Side-chain swaps in a minibinder against an AbiEi family antitoxin domain

The target is an Eggerthellaceae protein containing an AbiEi family antitoxin domain of a type IV toxin-antitoxin system, and the sequence shown may be one domain of it. The site is an acidic, largely helical surface with a small hydrophobic patch.

Target sequence: MTYYDDIFEVASDNFGLITTAQARELGIAKEELSKLQARGKLKRIGHGVYRIKHHVPSALDVYADAVALVGPEAYVFGHSVLTMLNLASVNPDTIAIGTPKRVRKSLPAHIEAVQRPSGDATTIYEGIPSMTVADAVLFCRGRIMPDRLGEALHDAAEQGLVTNRDFNEIAKELA

Starting 70-residue minibinder: YDKQFIKIYKEAEEGKLKKPLVAYIYIKKLIRKGDFESAKILLEAILEYMKDSKLLALVYMFKQLYKKAS

All structures and binding outcomes here are computed, and none has been checked by experiment. At the start, the binder's helix 2 makes most of the contacts. Its L21 and I25 together cover target V10 and L26, while Y24, K28 and R32 form polar contacts around target E9 and D13. Each step applies one or more swaps to the current lead, the best binder design so far.

1. L21→Y, in helix 2, weakens predicted binding. The leucine rests against target V10, Q22 and E25, and its backbone hydrogen-bonds to E25. With tyrosine, the binder cannot be placed reliably. The larger ring may be hard to accommodate in this starting arrangement, and the swap is dropped.

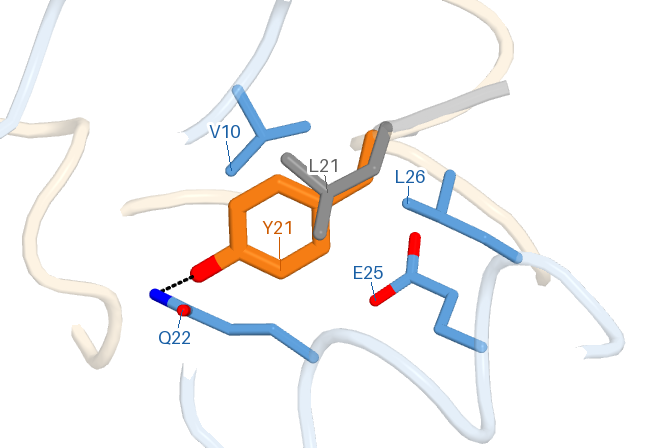
L21→Y beside target V10, Q22, E25 and L26, with the old side chain gray, the new one orange and target residues blue. Each close-up shows one of several predicted models, with close polar atoms joined by dashes; only those that persist from model to model count as bonds in the text.

2. L21→E + L56→K + Y60→R makes the design far less likely to bind, by the model. Binder L56 and Y60, in helix 4, only graze the target around D13, and the variant has no dependable binding geometry. Glutamate at 21 would put a negative charge beside target V10 and E25, a plausible cost, but the three swaps cannot be separated.

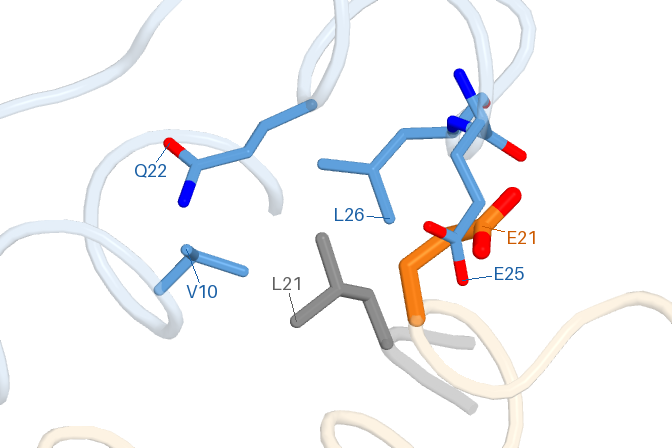
L21→E near target V10, Q22, E25 and L26, with the variant overlaid on the earlier design's pose.

3. I25→Q, in helix 2, is expected to give a much stronger binder. Isoleucine lies against target D6, E9, V10 and L26, whereas glutamine hydrogen-bonds to D6 and E9 and still touches L26. The binder shifts, bringing K54, L55 and L56 onto target E73, P72 and T122, respectively. Binder K28 loses its salt bridge to E9 and hydrogen bond to S12, and binder D52 leaves P72. The new hydrogen bonds and second contact patch appear to outweigh these losses, and this variant becomes the current lead.

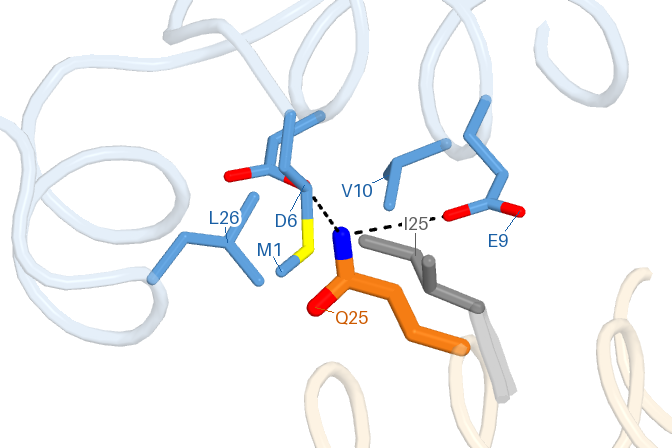
I25→Q among target D6, E9, V10 and L26.

4. K19→H, in the loop before helix 2, is computed to be strongly unfavorable. Lysine lies against target E25, and with histidine no reliable complex emerges. Histidine is shorter and mostly uncharged, so it probably complements this acidic residue poorly.

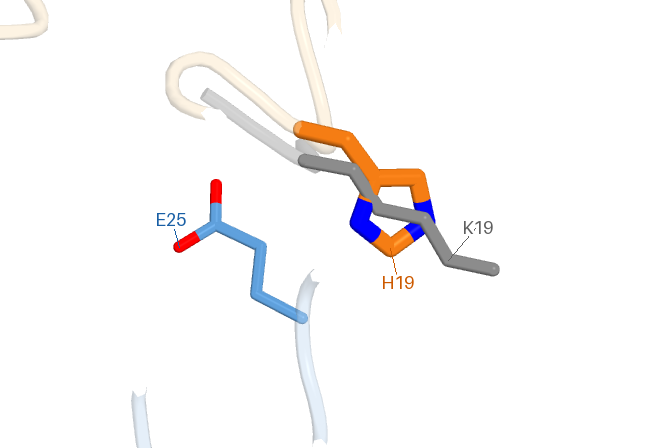
K19→H next to target E25.

5. With Y24→R, in helix 2, predicted binding is much weaker. Tyrosine both presses against target D13 and hydrogen-bonds to it, while arginine hardly reaches it. Binder K28 regains a salt bridge to target E9 but loses its hydrogen bond to that residue's backbone, and binder Q25 and K54 lose packing with target L26 and E73. Opposite charge alone seems unable to replace the fit of the ring.

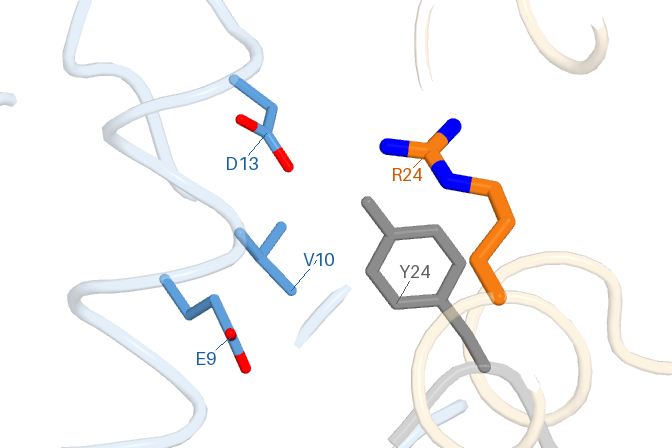
Y24→R beside target E9, V10 and D13.

6. Y24→H is expected to give a weaker binder. Histidine preserves both the packing and the hydrogen bond with target D13, which may be why it costs less than arginine. Nearby, binder Q25 trades its hydrogen bond to target E9 for one to the D6 backbone, and binder K28 bonds to target S12 but loses packing with E9. The smaller ring may support its neighbors less well.

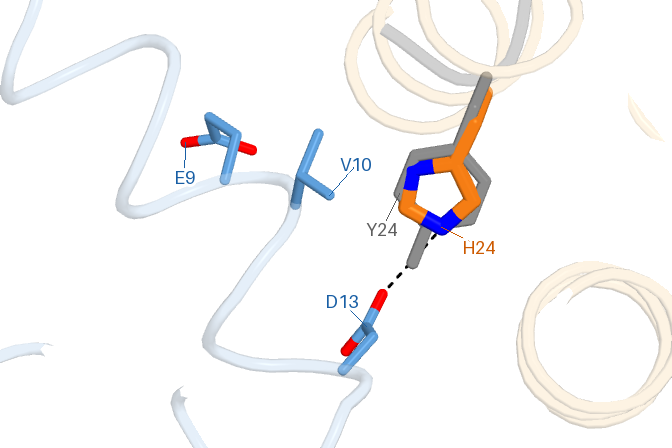
Y24→H with target E9, V10 and D13.

7. L21→Y, now in the design carrying Q25, leaves predicted binding about the same. Tyrosine keeps the contacts with target V10, Q22 and E25 and adds a hydrogen bond to Q22, but loses L26. Binder V22 gains contact with target E25, while binder Q25 loses its hydrogen bond to E9 and packing with L26. Gains and losses apparently cancel, and leucine stays. Comparison with step 1 shows that a swap's effect can depend on the surrounding design.

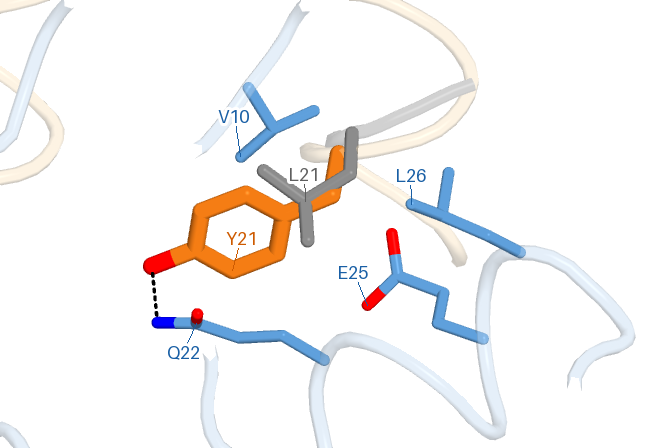
L21→Y among target V10, Q22, E25 and L26.

8. L21→R makes binding far less likely, by the model. Leucine covers target V10 and L26 as well as Q22 and E25, and the arginine variant cannot be positioned with confidence. Although acidic residues lie close by, the likely problem is a charged group on the hydrophobic part of the site.

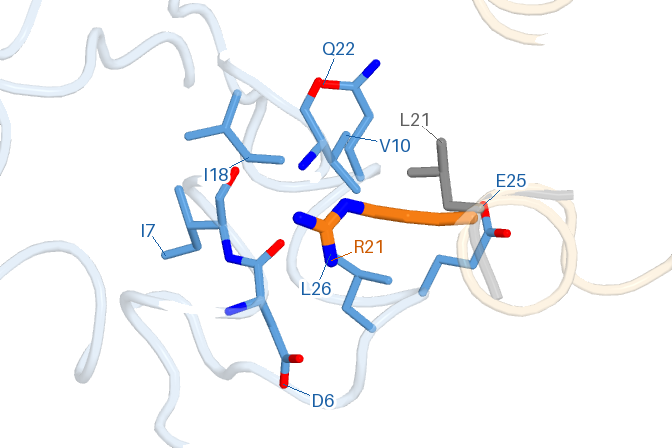
L21→R near target V10, Q22, E25 and L26, with the variant superimposed on the earlier design's pose.

9. Y60→M, in helix 4, is computed to be highly unfavorable. In the current lead, tyrosine sits against target I124 and G127. Methionine keeps both contacts and adds target N14, and binder K54 gains a hydrogen bond to the backbone of target D120. These contacts do not explain the decline, though a flat, rigid ring may suit this surface better than a flexible chain.

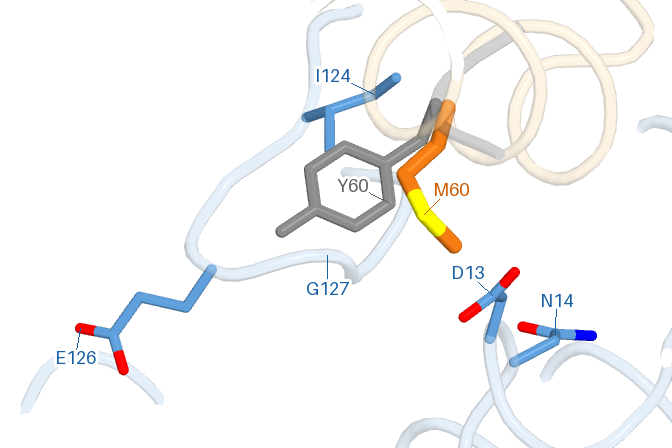
Y60→M beside target N14, I124 and G127.

10. K19→R + R32→K + Y60→Q gives weaker predicted binding. Each new side chain keeps its predecessor's target partners: E25 for position 19, a salt bridge with E9 for position 32, and I124 and G127 for position 60. Binder K68 gains a salt bridge to target D13, while binder Q25 loses its hydrogen bond to E9. Removing the ring at 60 may contribute, as in step 9, but no swap is isolated here.

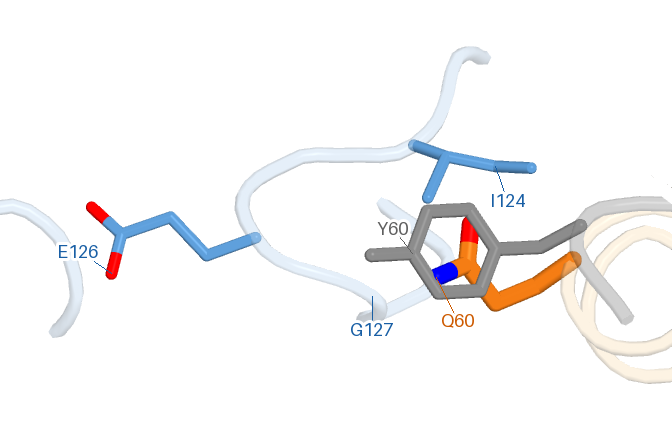
Y60→Q next to target I124, E126 and G127.

11. R32→W, in helix 2, is expected to produce a much weaker binder. Arginine forms a salt bridge with target E9, whereas tryptophan finds no lasting partner. The binder shifts, its K19 moving from target E25 to G27 and its Y24 losing the hydrogen bond to D13. This suggests that the charge pair helps hold helix 2 in register.

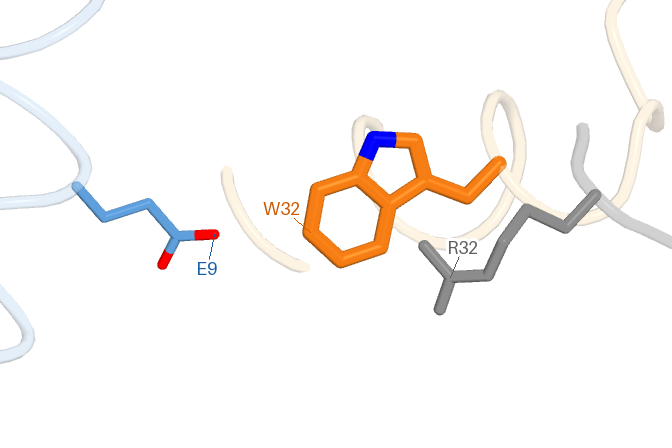
R32→W near target E9, with the old binder overlaid on the new pose.

12. L55→N, in the loop before helix 4, makes the design more likely to bind, by the model. Leucine rests on target P72, while asparagine only brushes it, so the contacts do not account for the gain. Asparagine may better suit the shape or solvent exposure of the loop. The current lead now carries Q25 and N55.

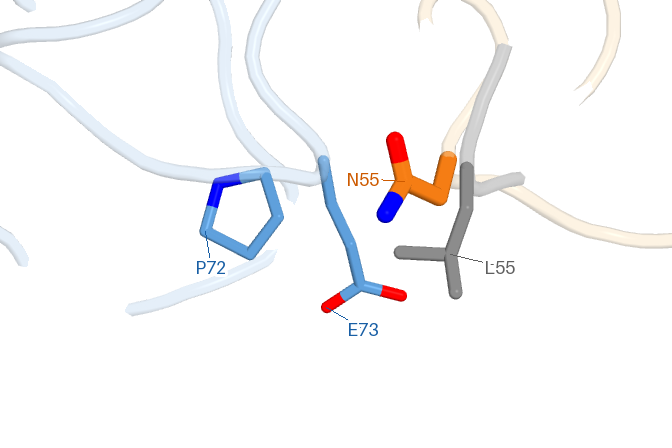
L55→N beside target P72 and E73.

13. V22→Y + L56→Y + A57→V is computed to be unfavorable. In helix 2, Y22 turns a marginal contact into packing against target L26 and a hydrogen bond to its backbone. In helix 4, Y56 keeps target T122 and P129 but exchanges T123 and I124 for E73, and V57 touches target N14 as well as P129. Binder Q25 loses its E9 hydrogen bond and L26 contact, and binder M61 leaves N14. Together, the larger side chains may displace useful neighbors.

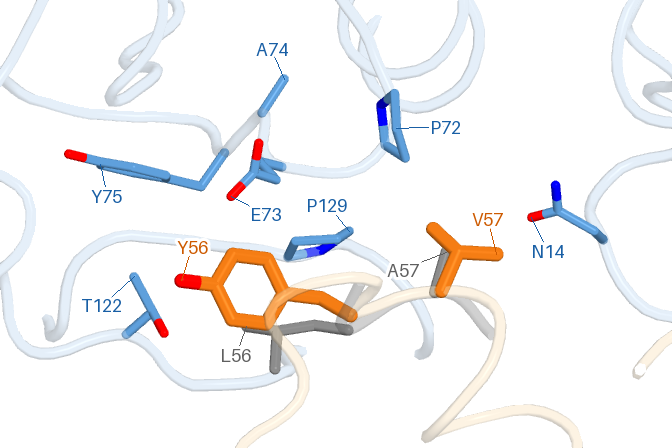
L56→Y + A57→V among target N14, E73, T122 and P129.

14. After L21→H + Q25→H + R32→H, predicted binding is far weaker. These helix 2 swaps replace the leucine on the hydrophobic patch, the glutamine bonded to target D6 and E9, and the arginine paired with E9. No trustworthy complex results, and the share of each histidine is unknown.

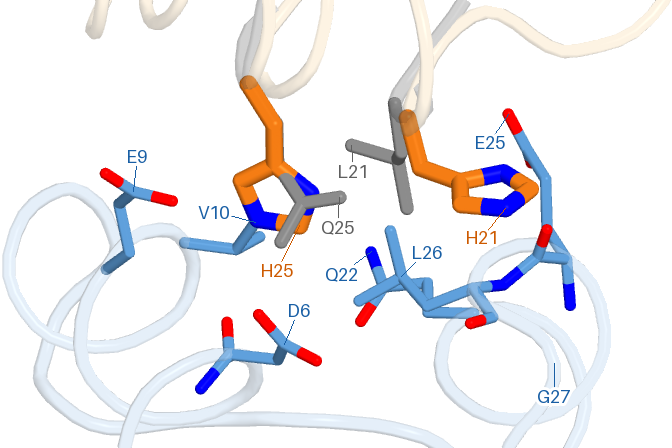
L21→H + Q25→H near target D6, E9, V10, E25 and L26, with the variant placed on the earlier design's pose.

15. A12→L + Q25→I + A57→S is expected to yield a stronger binder. Position 12, in helix 1, has no stable target contact before or after. I25 gives up glutamine's hydrogen bonds for packing against target D6, E9, V10 and L26. Where A57 rested on target P129, serine lightly touches N14, I124, G127 and P129. Binder K28 recovers its salt bridge to E9, and binder P20 leaves target E25. Isoleucine may serve well once the second patch is engaged, but no single swap can be credited. All three enter the current lead.

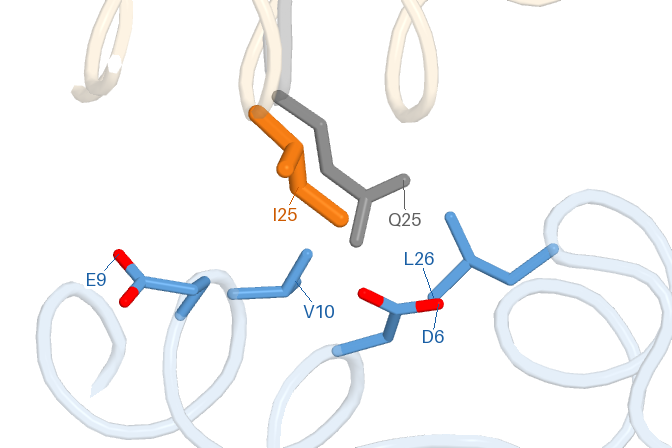
Q25→I with target D6, E9, V10 and L26.

16. K10→E + R32→K + L56→Q is computed to be roughly neutral. Position 10, in helix 1, remains without a steady target contact, and K32 preserves the salt bridge to target E9. Q56 keeps target I124 and P129 and replaces packing against T122 and T123 with a hydrogen bond to T122, perhaps an even trade. Binder I25 loses contact with E9. The swaps are not kept.

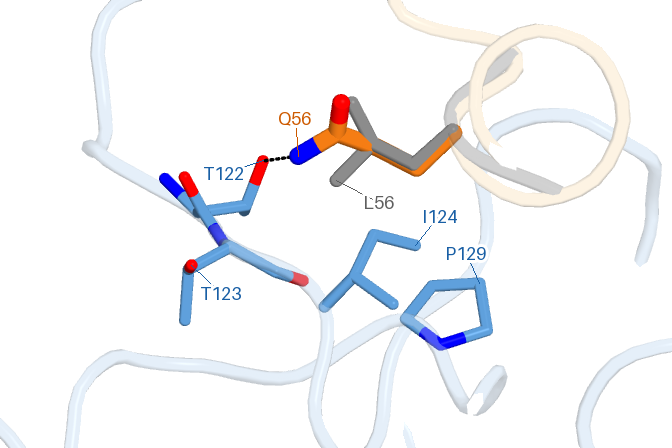
L56→Q beside target T122, T123, I124 and P129.

The best design is that of step 15, which differs from the start by A12→L + L55→N + A57→S, position 25 having returned to isoleucine. Its interface is modelled with confidence, and its predicted binding is far stronger than the starting design's.

Final sequence: YDKQFIKIYKELEEGKLKKPLVAYIYIKKLIRKGDFESAKILLEAILEYMKDSKNLSLVYMFKQLYKKAS

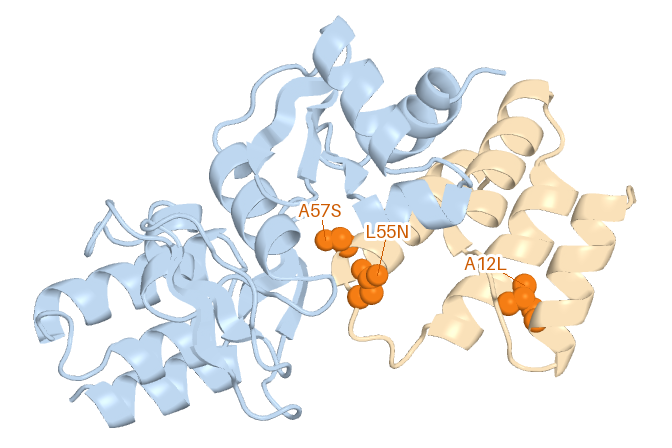
The final complex, with the target pale blue, the binder pale orange and side chains that differ from the start as orange spheres.

The predictions favor a binder that covers two patches. On the first, helix 2 places uncharged side chains over target V10 and L26: leucine at 21, with tyrosine tolerated in one of two settings, and isoleucine or glutamine at 25, depending on the rest of the design. Positive side chains surround them, with K19 against target E25, K28 paired with E9 and D13, and arginine, or probably lysine, at 32 paired with E9. Of the residues tried at 24, tyrosine best suits target D13.

On the second patch, the predictions favor tyrosine at binder position 60 against target I124 and G127, asparagine at 55 beside P72, and leucine, or possibly glutamine, at 56 along the T122 to I124 strand. Binder K54 adds contacts with target E73 and S118, and binder M61 with V10 and N14. The predictions argue against charge at 21, histidine at 19, tryptophan at 32, replacing the tyrosine at 24 or 60, and enlarging 22, 56 and 57 together. Neither extra positive charge nor extra contacts are enough to strengthen predicted binding to this acidic target.